# Designing a minibinder against bacterial COQ7

The target is COQ7, a bacterial protein of ubiquinone biosynthesis.

Its sequence, which may cover just one domain: MNTATLKSASELPSHLAGEMRSNHAGETGAVWIYKGVLALSRDAEIRAFAGHHLETEQSHLGFFEDWLTSREKSLLLPLWRLSGFVLGAVSAIGGRNWVYGSIEAVETFVVKHYESQYAALEAYGDATLTAAIHRFCSDEADHRDEAGGEAKRQSVLLKAWCWVVGFGSEQAVKIARRI

The starting design, a 69-residue minibinder: QSLRDLLIEALEAAGDNTAEADAILDYAVVVQVIFDLFPGSDAARAAERRLRRFLRGFIRRKRGDDDDQ

The two are predicted to dock like this:
């Protein structure tokens, strides 16, 4: 993604500044989710899945890292890194269905979160930024669908965990928008 | 003044004191969770006002503004 033609993040209206802060926080967390999975999983298919998607999330994070200064980022990045790593690690301990179920739950929320920004992005009118956010959303939807295709039987405990993961993702975004 | 700007100012006032910085951020997270779970409630608004009062008092103490009294 070429950021050279992108307007400065300091020009963003307050609402979009909060959304970009939350997007950067979310991509940070996503990177650390996959790092957590890779730290504990020995399953070759899971490791290939996590390694491939880690590269995608690192590319998304790189876009925001190249564009945003430290003052435009969340004050809670250590929390987002830690919680992402723990989520990935716990999922890997739980096994295949936990990994794929957790990822599907996170990506389902992430897709909705990116889609919710489209109207404001259109009004702002930066074509480079709008195209980047649409591409990131498409990538996350692909991750959601891939994980969902692999996630099969879900125990009651796993369903509860996936609900907590989705709810926690929503709360994290609300916090990151403001802090 | 936004809560975020006030938090940044408080964290700058804390400087290298990680215990103070951690306490400030922990308090802010708790208040934000209350605000998100109970939007529009009197309790959520009161919690945010108390946090803002705390942050302003903390900043004033670190800058020595109380020495003028």
């Amino acid at each position: 993604m070429n950021t050279a033609t992108l307007k400065s993040a300091s020009e963003l209206p307050s609402h979009l500044a909060g959304e970009m802060r939350s997007n950067h926080a979310g991509e940070t967390g996503a990177v650390w989710i996959y790092k957590g999975v890779l730290a504990l999983s020995r399953d070759a298919e899971i490791r290939a899945f996590a390694g491939h998607h880690l590269e995608t999330e690192q590319s998304h994070l790189g876009f925001f890292e190249d564009w945003l200064t430290s003052r435009e980022k969340s004050l809670l990045l250590p929390l987002w890194r830690l919680s992402g790593f723990v989520l990935g690690a716990v999922s890997a301990i739980g096994g295949r269905n936990w990994v794929y179920g957790s990822i599907e739950a996170v990506e389902t929320f992430v897709v909705k979160h990116y889609e919710s920004q489209y109207a404001a992005l259109e009004a702002y009118g930066d074509a480079t930024l709008t195209a980047a956010i649409h591409r990131f959303c498409s990538d996350e939807a692909d991750h959601r669908d891939e994980a969902g295709g692999e996630a099969k039987r879900q125990s009651v405990l796993l369903k509860a965990w996936c609900w907590v993961v989705g709810f926690g993702s929503e709360q994290a975004v609300k916090i990151a928008r403001r802090i | 003044q936004s809560l975020r700007d006030l938090l940044i100012e408080a964290l700058e006032a804390a400087g290298d004191n990680t215990a103070e910085a951690d306490a400030i951020l922990d308090y802010a997270v708790v208040v934000q969770v209350i605000f998100d779970l109970f939007p529009g409630s009197d309790a959520a608004r009161a919690a945010e006002r108390r946090l803002r009062r705390f942050l302003r008092g903390f900043i004033r103490r670190k800058r020595g503004d109380d020495d003028d009294q």

The site combines a hydrophobic patch with several positive charges. The target's loop residues L75, L76 and I179, together with I175 on a helix, offer nonpolar surface, while its R21, R71, K73, K174 and R178 supply the charge and Q171 adds a neutral polar group. All structures and binding effects described here are computed, and only experiments could confirm them.

Each design makes one mutation in the binder and is compared with the reference, the best design so far. At first, that is the starting design.

1. What happens when R4→E reverses a charge in the binder's first helix? The mutation is predicted to weaken binding greatly. R4 lies against the target's R21, despite their like charges, and forms hydrogen bonds to the target backbone at R71, K73 and I179. With glutamate, the model finds no reliable placement for the binder. An acid may look well matched to a basic site, but this shorter side chain cannot donate hydrogen bonds to backbone carbonyls, which probably matters more.

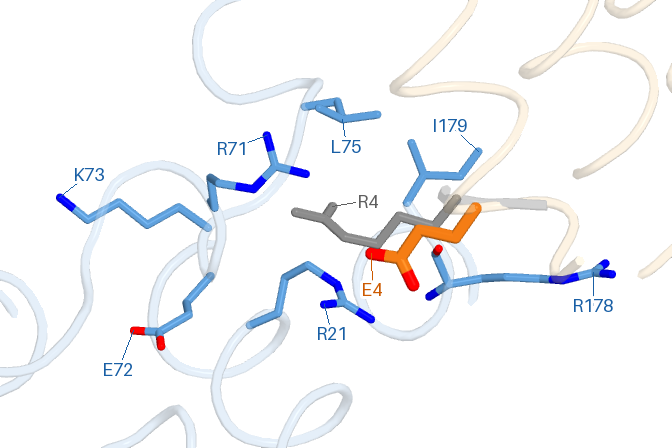
R4→E laid onto the earlier design's pose, with the old side chain in gray, the new one in orange and target residues including R21, R71, K73 and I179 in blue. These views use one predicted model apiece and draw its polar contacts as dashes; the discussion ignores those that don't recur across predictions.

2. How does the design fare with D26→A, in the second helix? It is predicted to boost binding greatly. Neither aspartate nor alanine keeps up a contact with the target, although elsewhere the binder's L7 now meets the target's L75, and its Q32 meets the target's I179. The effect seems indirect: alanine favors a helix more than aspartate does and may steady this part of the binder. This design becomes the reference.

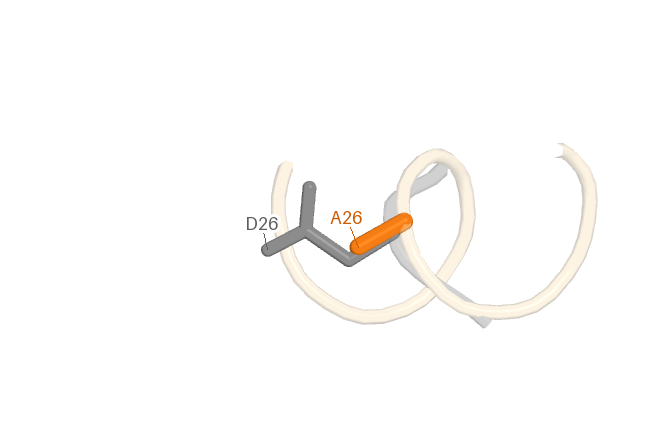
D26→A, with no target residue near enough to be drawn.

3. What does an aromatic ring do in the first helix, with L7→F? This mutation is predicted to be severely damaging. Leucine rests against the target's L75 and I179, whereas the phenylalanine design has no dependable bound arrangement. Both side chains are hydrophobic, so that property alone is evidently not enough here.

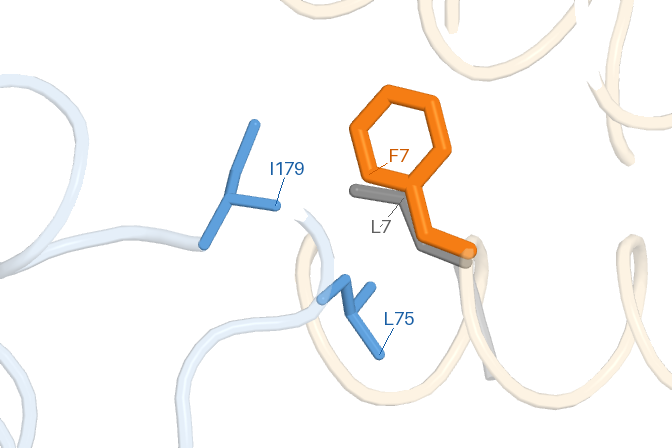
L7→F beside the target's L75 and I179.

4. And if the same position takes tyrosine, L7→Y? The change is predicted to be tolerated, with binding about level, and the reference keeps leucine. Tyrosine holds on to the target's L75 but not I179. The binder's I8 and V29 gain contacts with the target's R71 and I175, respectively, while its Q32 and E48 lose their polar links to the target's R178, and Q32 also leaves I179. These shifts may cancel out, but they do not explain why tyrosine fares so differently from phenylalanine.

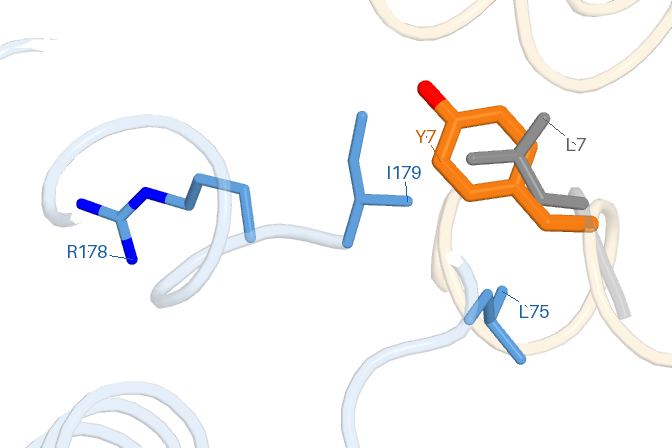
L7→Y with the target's L75, R178 and I179.

5. What follows when E48→F replaces an acid in the third helix? Binding is predicted to weaken. E48 forms a salt bridge with the target's R178, which phenylalanine only grazes. The binder's Q32 also loses its hydrogen bond to that arginine, although its V33 gains contact with the target's I175 and its R52 is no longer near R178's like charge. The lost polar links may contribute, but design 4 loses them too without a net cost, so they are an incomplete explanation.

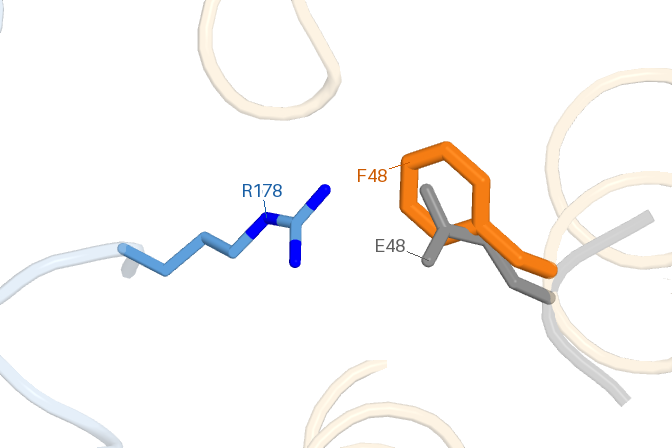
E48→F next to the target's R178.

6. How does the second helix respond to L25→T? The mutation is predicted to diminish binding sharply. L25 sits against the target's L75 and L76, and with threonine the binder cannot be placed with confidence. Threonine is shorter, more polar and branched next to the backbone, any of which could spoil the fit against the target's leucines.

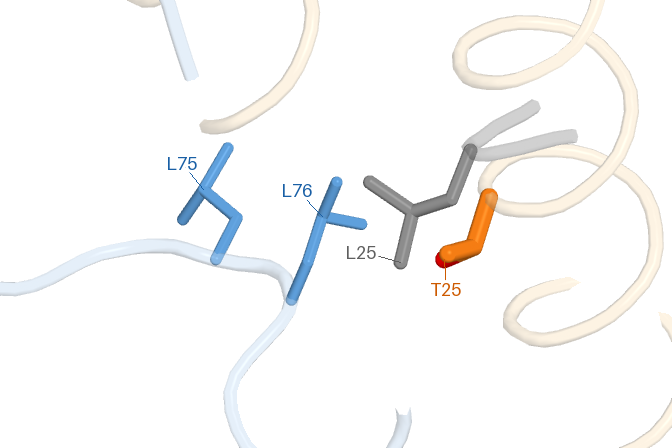
L25→T alongside the target's L75 and L76.

7. Back in the first helix, what is the effect of L11→F? It is predicted to weaken binding substantially. L11 joins the binder's L7 and I8 around the target's L75, but the phenylalanine design yields no trustworthy model of the complex. A broad, rigid ring may fit poorly into this cluster.

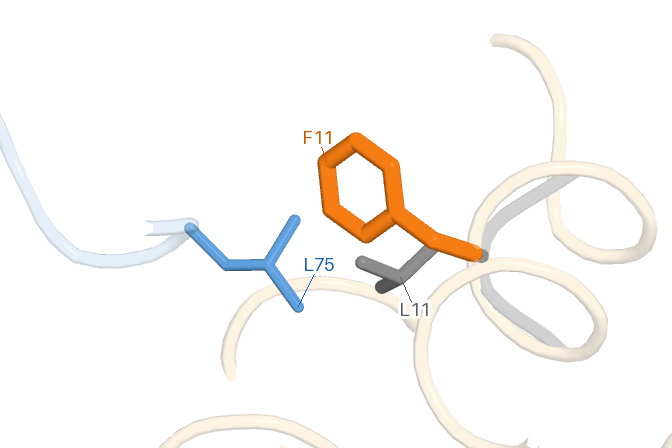
L11→F near the target's L75.

8. What comes of D36→K, a charge reversal in the second helix? It is predicted to be highly damaging. Aspartate lies against the target's K174, and once lysine replaces it, the binder's position becomes uncertain. A plausible cause is that the mutation brings a long, positive side chain up to an already positive stretch of the target.

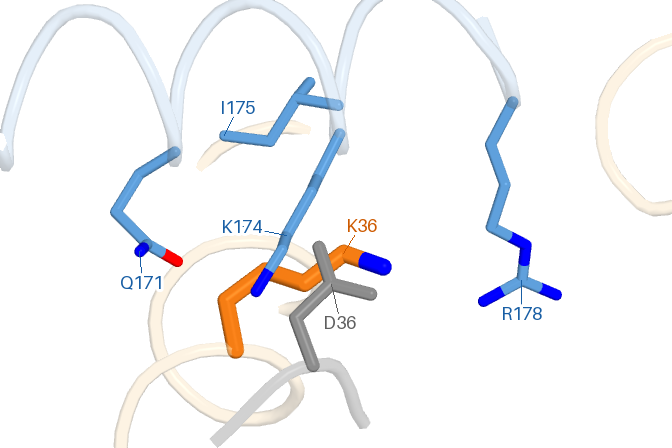
D36→K with the target's Q171, K174, I175 and R178.

9. Where does L25→V, a smaller nonpolar residue in the second helix, leave the design? Binding is predicted to diminish greatly. Leucine's packing against the target's L75 and L76 gives way to a complex that cannot be modelled reliably. Valine resembles threonine in shape but has no hydroxyl, so short reach or branching is a likelier shared problem than polarity.

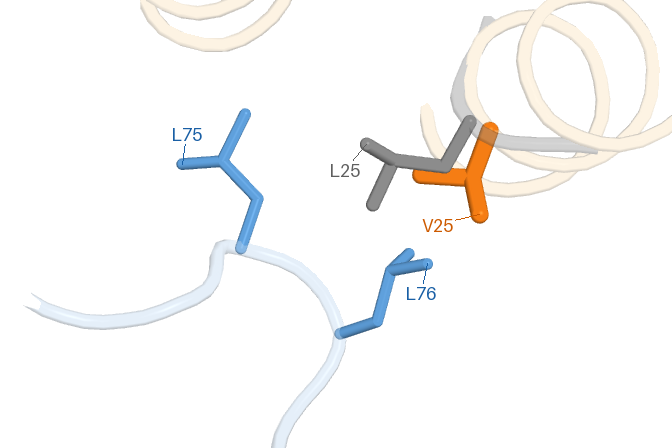
L25→V beside the target's L75 and L76.

10. Does lengthening an acid in the first helix, D5→E, make a difference? The mutation is predicted to leave binding essentially unchanged. Neither residue has a lasting contact with the target, and the charge is the same, which probably explains the indifference. The reference retains D5.

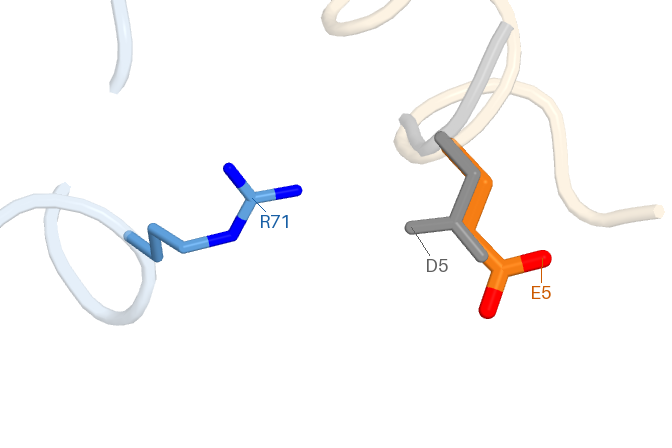
D5→E with the target's R71.

11. What about R4→V, which puts a small, uncharged residue in the first helix? This is predicted to weaken binding severely. In the reference, arginine touches the target's R21 and hydrogen bonds to the target backbone at R71 and K73. With valine, no convincing bound structure emerges. Since both an acidic and a nonpolar replacement fare badly, arginine's reach and hydrogen bond donors appear to outweigh any repulsion from R21.

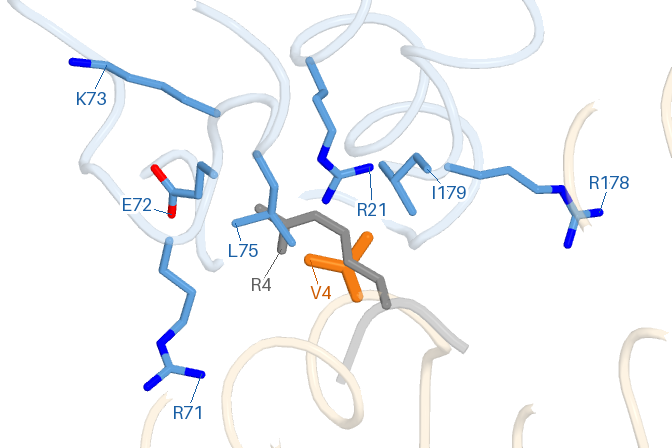
R4→V amid target residues including R21, R71, K73 and I179.

12. How does leucine's isomer perform in the second helix, with L25→I? It is predicted to be very damaging. Where leucine touches both L75 and L76 of the target, isoleucine reaches only L76. The binder's L11 also loses the target's L75, and its Q32 loses the target's I179. Size and hydrophobicity are nearly unchanged, which points to shape: like threonine and valine, isoleucine branches at the beta carbon, which may disturb the helix or its packing.

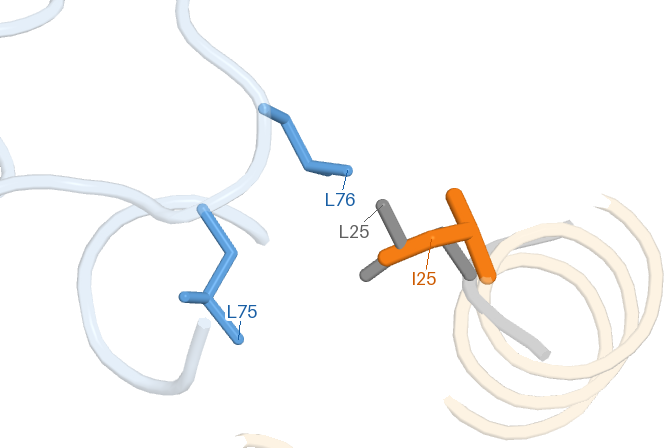
L25→I next to the target's L75 and L76.

13. What happens when D36→N turns an acid in the second helix into an amide? The mutation is predicted to strengthen binding. Asparagine keeps aspartate's contact with the target's K174 and adds a hydrogen bond to the target's Q171. Elsewhere, the binder's R4 and L37 gain contacts with the target's I179 and F167, respectively, while its Q32 loses the target's I175 and I179. Asparagine may suit this spot because it can donate hydrogen bonds without lysine's length or charge. The new reference carries D26→A and D36→N.

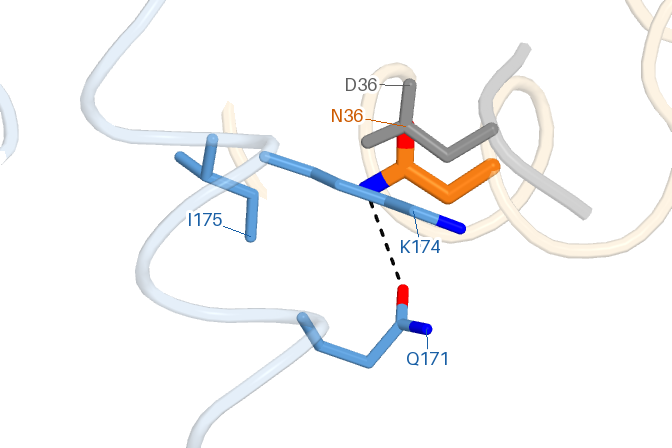
D36→N with the target's Q171, K174 and I175.

14. One position earlier, what does F35→Q do? It is predicted to be advantageous. Both side chains merely brush the target's R178, so direct contacts do not explain the gain. The binder's Q32, however, recovers the target's I175 and I179 and adds a backbone hydrogen bond with R178. Meanwhile, the binder's L37 leaves the target's F167, and its E48 and R52 lose their attractive and repulsive pairings with R178. The second helix may be settling more favorably around Q32. F35→Q joins the reference.

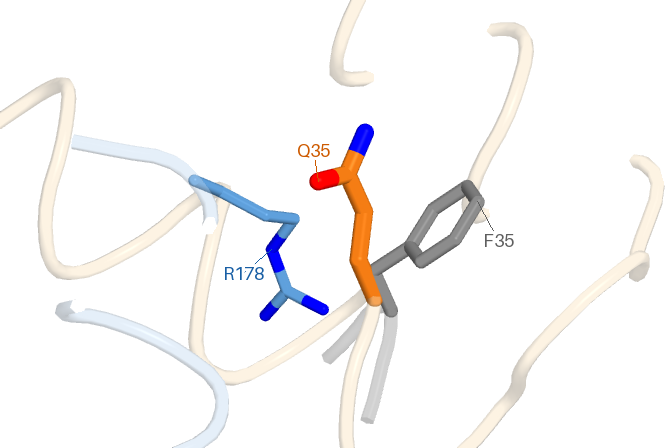
F35→Q near the target's R178.

15. What results from moving a side chain's branch point in the first helix, I8→L? The swap is predicted to diminish binding. Either residue touches the target's L75, and the differences appear farther away. The binder's Q35 gains a hydrogen bond to the target's R178, but its Q32 loses the backbone hydrogen bond with that arginine, and its N36 loses one to the target backbone at Q171. A change of shape on one helix may thus shift how the next one sits.

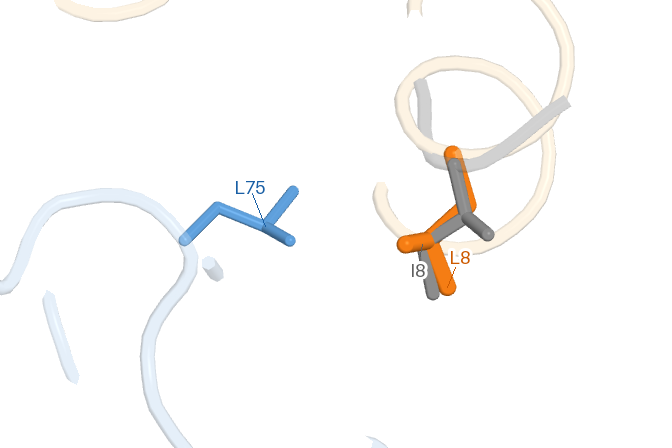
I8→L beside the target's L75.

16. How does the design take a negative charge in the second helix, Q32→E? It is predicted to be tolerated, with no clear gain or loss. Like glutamine, glutamate lies against the target's I175, R178 and I179 and keeps the backbone hydrogen bond with R178. The side chain's hydrogen bond to R178 becomes a salt bridge, whose attraction may be offset by the cost of partly burying a charge. Q32 stays in the reference.

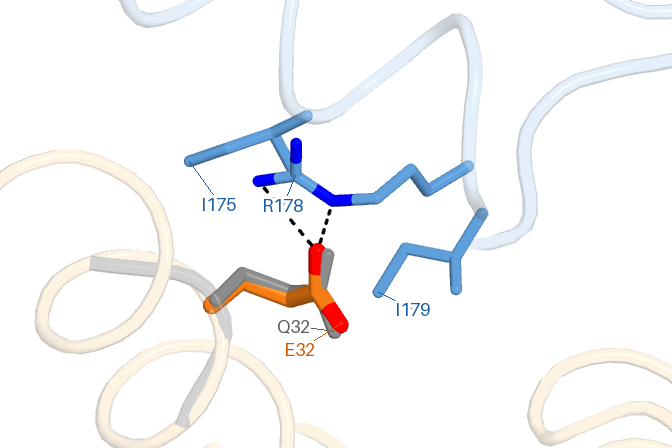
Q32→E with the target's I175, R178 and I179.

17. What does a large aromatic residue do in the second helix, with L25→W? It is predicted to weaken binding. In this reference, leucine touches only the target's L76. Tryptophan keeps that contact, reaches the target's P78 and L79, and hydrogen bonds to the target backbone at L75, but the binder's Q32 no longer packs against the target's R178. The bulky ring may win local contacts at the expense of the fit farther along the helix.

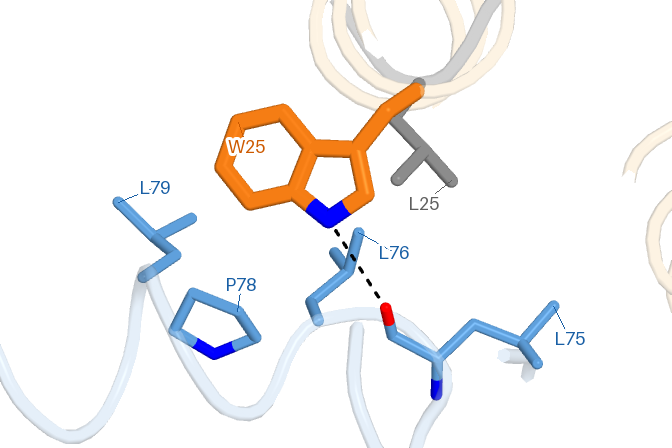
L25→W among the target's L75, L76, P78 and L79.

The best overall is design 14, which combines D26→A, F35→Q and D36→N. It is predicted to bind far better than the starting design, and its interface is modelled with confidence.

Its sequence: QSLRDLLIEALEAAGDNTAEADAILAYAVVVQVIQNLFPGSDAARAAERRLRRFLRGFIRRKRGDDDDQ

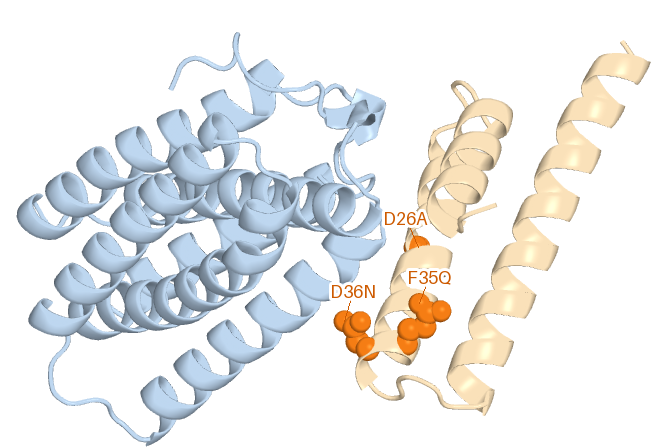
The whole final complex, with the target in pale blue, the binder in pale orange and the side chains changed by D26→A, F35→Q and D36→N as orange spheres.

For this target, the predictions favor a binder that covers the hydrophobic patch with well-fitted aliphatic side chains. The binder's L7, I8 and L11 gather around the target's L75, with L7 also reaching I179, and the binder's L25 and V29 cover the target's L76. Shape matters: leucine is preferred at binder positions 11 and 25 and isoleucine at 8, while position 7 accepts leucine or tyrosine.

Around that patch, the predictions favor hydrogen bonding over simple charge matching. Binder position 4 calls for arginine to reach the target backbone at R71 and K73, position 32 for glutamine or glutamate to engage the target's R178, and position 36 for asparagine beside the target's Q171 and K174. Alanine at 26 and glutamine at 35 are favored despite little or no direct contact. The binder substitutions to avoid are glutamate or valine at 4, phenylalanine at 7, 11 or 48, leucine at 8, beta-branched residues or tryptophan at 25, and lysine at 36.